# A nanobody against a DUF1877 protein

A helical tryptophan is the landmark of this site on a DUF1877 domain-containing protein from Mycobacteriales. A loop rich in prolines and charges follows it, and a helix bearing two tyrosines lies nearby. All structures and outcomes here are model predictions, not experimental findings.

Target: MGIRYYAYPLHAADVPLAEGDPRQFVSADPLADAWGLDPGRPKPRMLYLDKAWRPLQLLFAEAATGEDPPISAQLVAGRVWQSGQGWWEPHISVLPPEQVAAIARDIVRFGPVDQATAERIDRLGPSADYVNDYLVRAQEFTAEIARDGLGLVYMIG

Starting nanobody: ELQLVESGGGLVQAGGSLTVSCAASGFTSSIDVMGWSRQAPGKERELVAAITKYGDTYYADTVKGRFTISRDNAKNTLYLQMNSLKPEDTAMYYCAATIPLNRSSSGGSKQYWGQGTQVTVSG

Predicted structure:
């Protein structure tokens, strides 16, 4: 099952609207956005983490100090569960600009993981190269949108 | 500077099978997503199948269960195995690839296209 992560920048003024209706700020077709092969459809500004949101959750949880996870864990927080109607309900969260800025400062301390670490944190997960590629994407994206004073909305589904 | 060259097109009977290939050269290590689009006469080009550098796949509903996309990273070659071909699969098949404009892949990608290979399904 392919449960994937998508994030879109969020203007600070839109945070209250997004907290009330986050689906309005997520594309109708986030996978098409992420892959960018639709002729004539430019790729929007977004972060795509594929299925790497799960090994990143595990990486960040390992860095917890006592019971306190690192701020970076907030980027990929969430659980996806199957609805009573037989399909997966997505997890959607809004991160305001100050939270994105805090994540951007914290996330730079992670990685690169080696293969032993990748296998330890997610035995069914992908290679160290896979985890590190998406970790770098998350680091670069949060730095980009933090510099612009933006929040984000993300969906795991 | 990335170059994509398709091959393997041809004439095939309805219900038959065909594999088309795309050889990539140039900045192949920077490729994020590869895929196949097709254009039938009088129609717009449509995405048929795509594959990420990590092997995750997409298929258009019209080809699901009949077509298989795969990628050989050692040879920098993309494949499309087409089974149970129908006359409506007749089209020029184009190989495509994206190279992200930034490290995060957060905005825009440069799209590269091959010249196409013709697949004609008769009967």

Numbering is sequential along each chain, not by an antibody scheme. At the start, binder V33, A50, T52 and Y58 surround that tryptophan, target W35. CDR2 also meets the helix carrying target Y130 and Y134, while CDR3 reaches both helix and loop. Each design is built on the running best, and its changes are kept only if it ranks better.

## CDR3 and the residues around W35

The first design, S109G in CDR3, ranks better and becomes the running best. Serine and glycine alike only graze target K43. Nearby, binder N102 settles against target E140, while binder S104 lets go of target E140, F141 and E144. The contacts do not explain the gain, though glycine may ease the loop's turn.

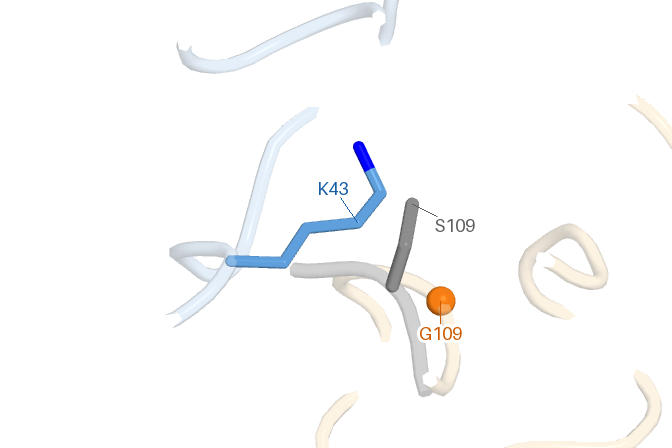
S109G beside target K43, with the old binder laid onto the new pose, the old side chain gray, the new residue orange and the target blue. In every panel, a dashed line is a polar contact in that particular model; only those that persist from model to model count as bonds in the text.

Combining A50Q and T57V in CDR2 with T98W in CDR3 gives a far poorer predicted binder. Binder A50 sat against target W35, T57 brushed it, and T98 lay on target G36 and L37. The variant cannot be placed reliably. Crowding by the larger glutamine or tryptophan is plausible, but no single change can be blamed.

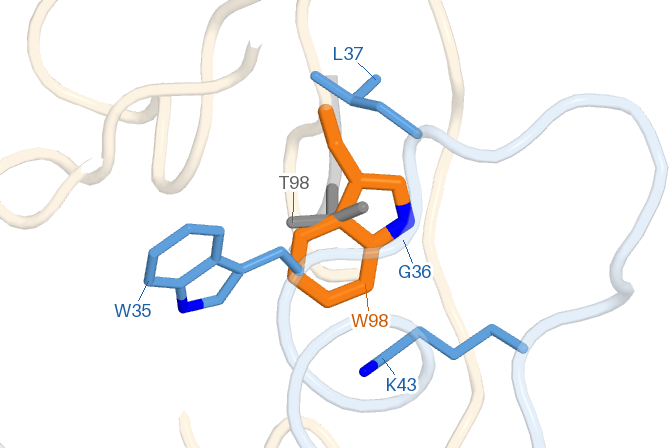
T98W with target W35, G36, L37 and K43.

## CDR2 and the middle of CDR3

With Y54I in CDR2, predicted affinity decreases. The tyrosine lies across target Y130, D133 and Y134 and hydrogen-bonds to D133, whereas isoleucine reaches only Y130. In this pose, the shorter side chain seems to cover too little of the helix.

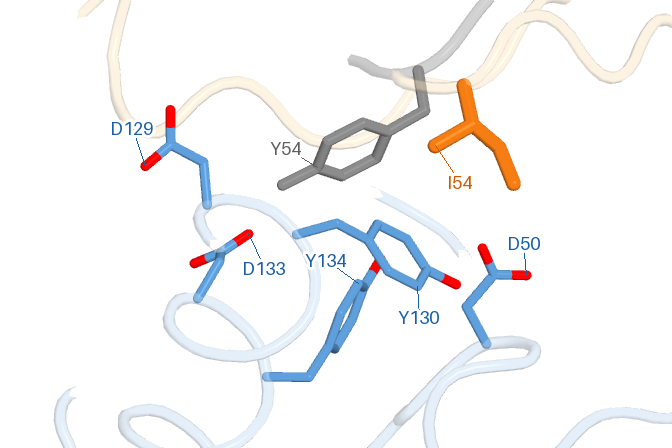
Y54I with target Y130, D133 and Y134.

D56S, also in CDR2, leaves the ranking about the same and is not kept. Aspartate forms a salt bridge with target R4 and touches W35, but sits near the like charge of target D50. Serine gives up both contacts and hydrogen-bonds to D50, so lost attraction and relieved repulsion may cancel.

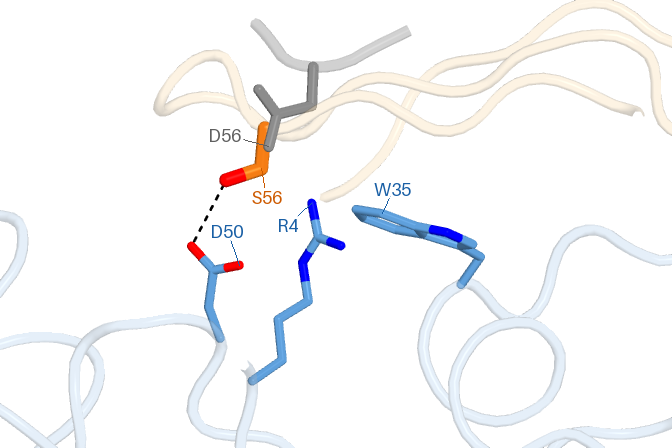
D56S with target R4, W35 and D50.

Predicted affinity is essentially unchanged by S106N in CDR3. The serine only skims target R45 and the asparagine finds no steady partner, so little appears to be at stake for this side chain here.

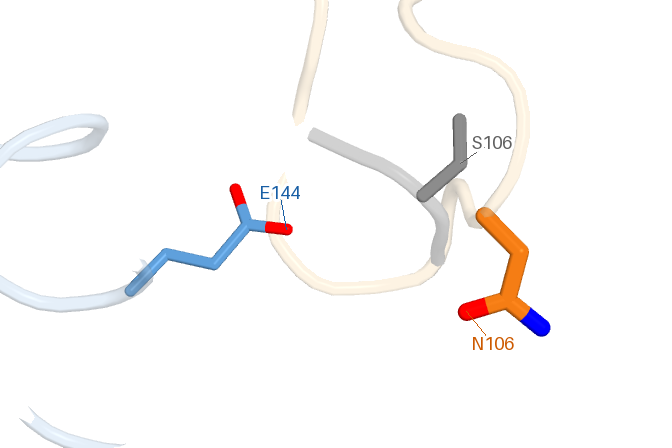
S106N with target E144.

A design joining V33I in CDR1, D56S, and G108S in CDR3 ranks worse. Isoleucine covers target W35 and L37 as valine did, and binder S56 again trades target R4 for D50. Binder S108 bonds to the backbone of target K43, which glycine only brushed. D56S alone was neutral, which points to the other changes or their combination, but the contacts show no clear cause.

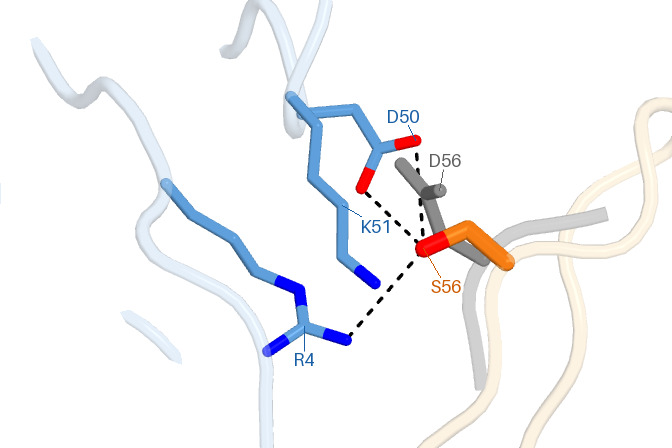
D56S with target R4, D50 and K51, the old binder laid onto the new pose.

When T57L in CDR2 comes with N102D and G108S in CDR3, predicted affinity increases, and all three enter the running best. Position 57 stays at the margin of target W35. Binder D102 loses the asparagine's hydrogen bond to target E140, as might be expected between two acids. Binder S108 rests on target R45, which glycine hardly reached, and binder T98 gains a bond to the backbone of target W35. The credit belongs to the set.

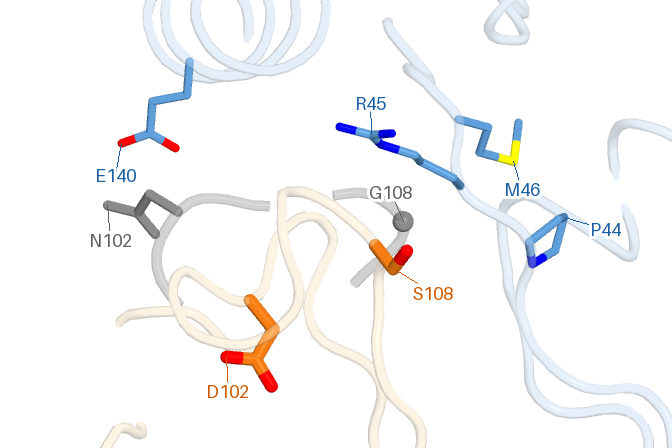
G108S and N102D with target P44, R45, M46 and E140.

## CDR2 against the tyrosine helix

Y54I on this new background ranks far worse. The tyrosine's contacts with target D133 and Y134 disappear again, leaving isoleucine against target Y130 and K51. A new salt bridge from binder D56 to target K51 apparently cannot compensate.

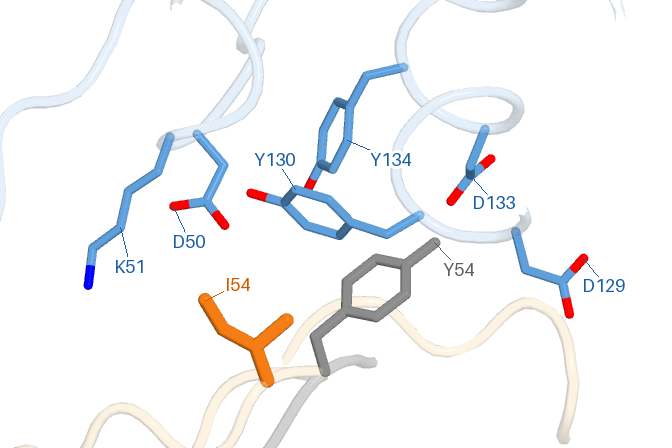
Y54I with target K51, Y130, D133 and Y134.

T52N, Y54I and D56S together make a better predicted binder, which becomes the running best. The pose shifts. Binder N52 keeps threonine's contact with target W35 and adds a hydrogen bond to Y134. Binder S56 gives up the salt bridge to target R4 and bonds to D50 and Y134. Isoleucine now lies along target Y130, D133, Y134 and R137. Binder K53 loses its salt bridge to target D133 but also escapes the like charge of R137.

Alone, Y54I was harmful and D56S neutral. The small polar residues at 52 and 56 probably seat CDR2 where isoleucine can meet the helix, although T52N is never tested by itself.

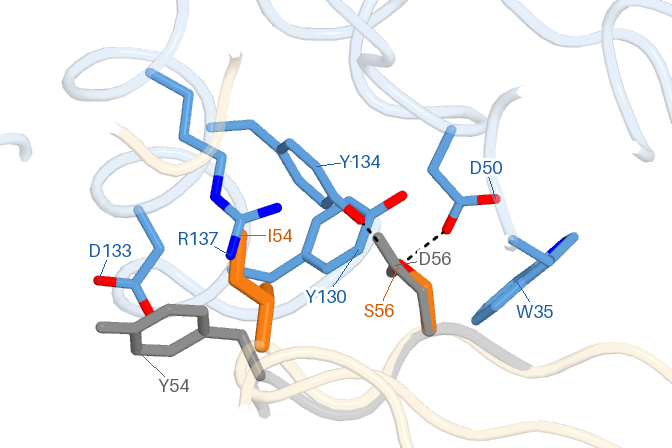
Y54I and D56S with target W35, D50, Y130, D133, Y134 and R137, the old binder laid onto the new pose.

The reversal I54Y sharply decreases predicted affinity. Tyrosine regains its hydrogen bond to target D133 but lacks isoleucine's contact with R137. The bonds from binder S56 to target Y134 and from binder S105 to target R137 also go. The preferred residue at 54 thus depends on its neighbours, and here the ring may hold them out of position.

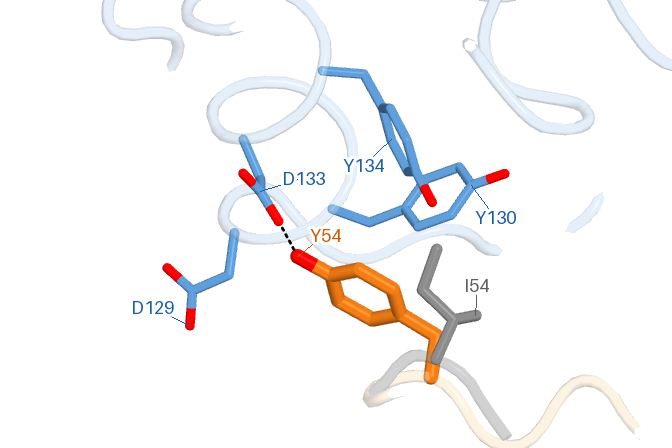
I54Y with target Y130, D133 and Y134, the old binder laid onto the new pose.

N52M yields a much poorer predicted binder. Methionine still touches target W35 and reaches Y48, but cannot replace the amide's hydrogen bond to Y134. Binder I54 also slips off target Y130, suggesting that a compact polar residue at 52 helps position the whole turn.

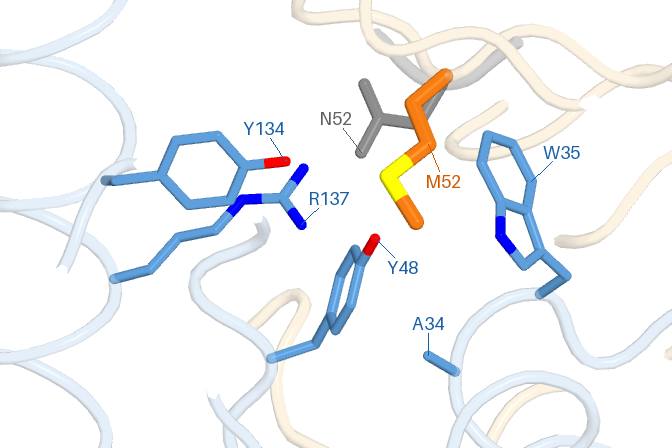
N52M with target W35, Y48 and Y134.

## The target loop and the rim of the site

Y58W in CDR2, with A97V and G109R in CDR3, ranks worse. Tryptophan covers target L31 and W35 as tyrosine did, and position 97 remains marginal to target L37. Arginine leans on target K43 but loses glycine's backbone hydrogen bond to it, and binder S105 loses its bonds to target K43 and R137. A disturbed CDR3 backbone is a reasonable guess, though the changes are not separated.

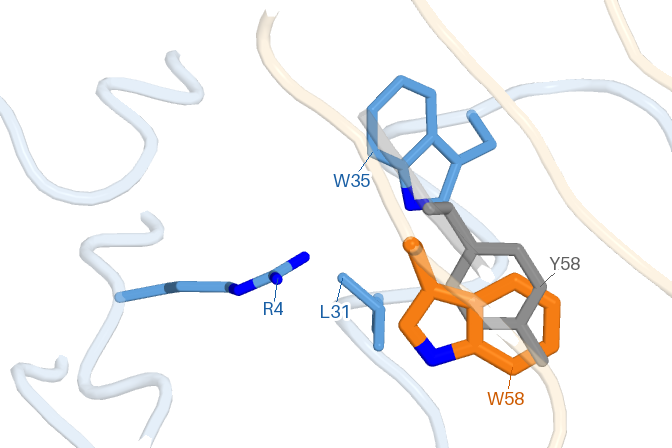
Y58W with target R4, L31 and W35.

With Q111Y in CDR3, predicted affinity decreases greatly. Glutamine hydrogen-bonds to the backbone of target G36, D38, G40 and R41 and rests on P42, whereas tyrosine merely grazes G36 and K43. An amide can both donate and accept hydrogen bonds within this bend, a role that a bulky ring seems unable to fill.

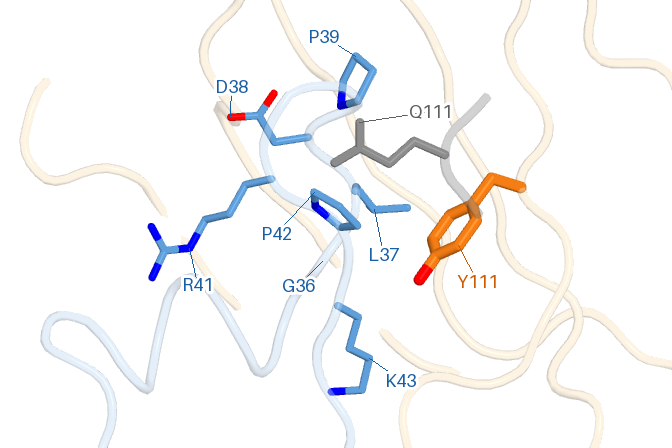
Q111Y with the target loop, including G36, D38, R41 and P42.

The design carrying N52M, I54Y and Q111Y ranks far worse. Binder M52 loses the bond to target Y134, Y54 exchanges contact with target R137 for a bond to D133, and Y111 lies on target L37 instead of bonding to the loop backbone. Binder S56 loses its hydrogen bonds too. Each change was costly alone, and they do not rescue one another.

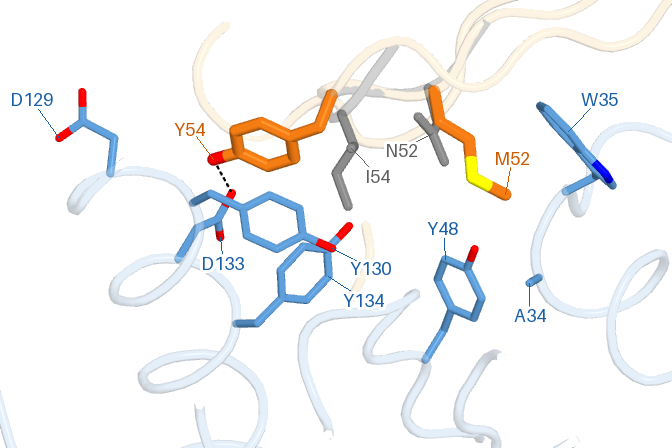
I54Y and N52M with target W35, Y48, D133 and Y134, the old binder laid onto the new pose.

D32N in CDR1, together with A96S and G107P in CDR3, produces a far poorer predicted binder. Binder D32 had a salt bridge to target R137, A96 touched target L37, and the G107 backbone bonded to target K43. No trustworthy pose emerges, so the lost charge, the added hydroxyl and proline's constrained backbone all remain possible causes.

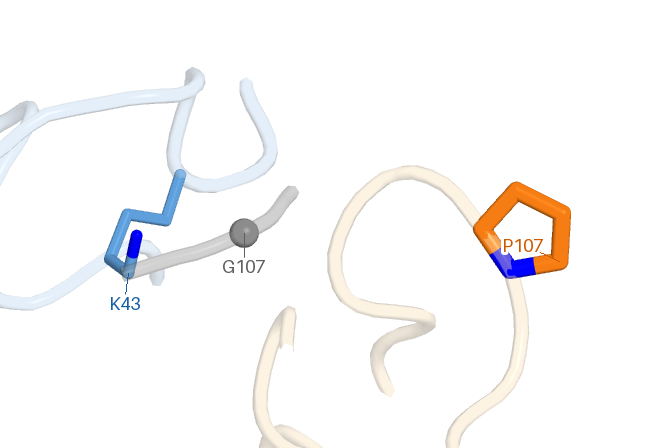
G107P with target K43, the variant laid onto the earlier design's pose.

D32W ranks worse. Tryptophan lies against target R137, where aspartate made a salt bridge, and binder A96 loses touch with target L37. Charge pairing appears to be worth more here than a large ring.

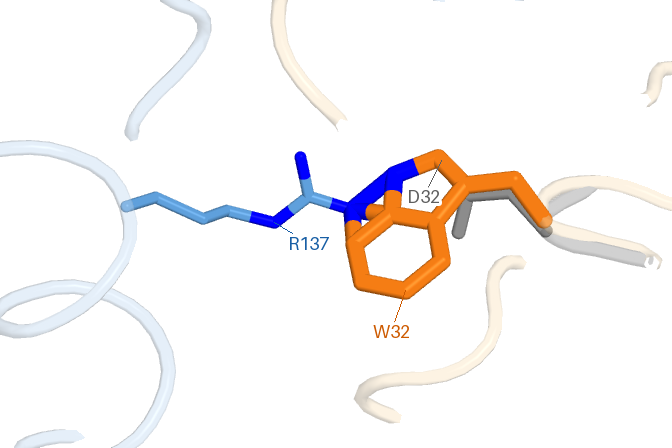
D32W with target R137.

Y58P brings a large decrease in predicted affinity. Tyrosine covered target L31 and W35, while proline touches L31 and R4 and makes a backbone hydrogen bond to W35. Binder N52 comes off target W35, and binder S56 off target D50. Removing the aromatic ring and constraining the backbone probably unsettles CDR2.

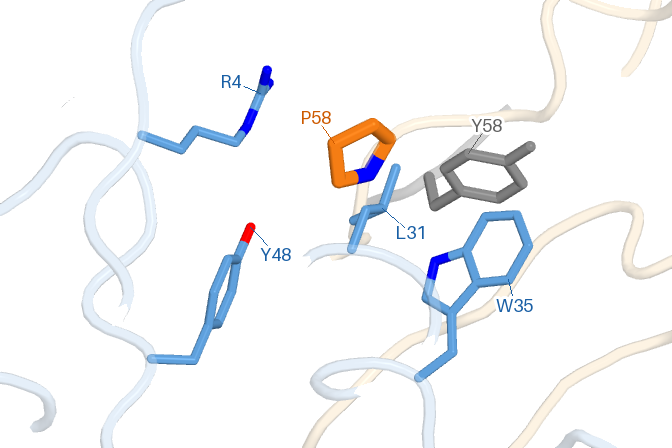
Y58P with target R4, L31, W35 and Y48.

## The whole interface

The overall best design carries T52N, Y54I, D56S, T57L, N102D, G108S and S109G. It ranks far better than the start, and its interface is predicted with confidence.

Final nanobody: ELQLVESGGGLVQAGGSLTVSCAASGFTSSIDVMGWSRQAPGKERELVAAINKIGSLYYADTVKGRFTISRDNAKNTLYLQMNSLKPEDTAMYYCAATIPLDRSSSGSGKQYWGQGTQVTVSG

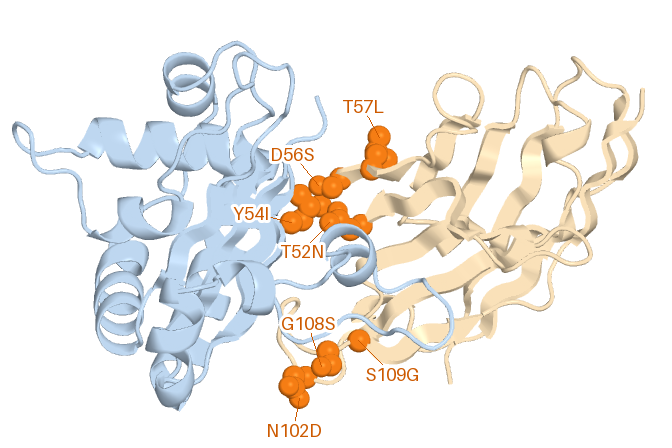
The final complex, with the target pale blue, the binder pale orange and side chains that differ from the start as orange spheres.

The predictions favor a close-fitting cover over target W35 and L37, made of compact binder residues at 33, 50, 96 and 98, an aromatic at 58, and framework L47 and W113. Against the tyrosine helix and target D50, they favor binder N52, I54 and S56 as a set: a branched hydrophobic residue between small hydrogen-bonding ones. With T52 and D56 in place, tyrosine is preferred at 54 instead.

They also favor an acid at binder 32 facing target R137, glutamine at 111 for the target loop's backbone, and a serine- and glycine-rich CDR3 that bonds to target K43 and M46. They argue against trading the polar contacts at binder 32, 52 or 111 for bulk, against proline at 58 and, less certainly, against enlarging 50 and 98 or stiffening CDR3.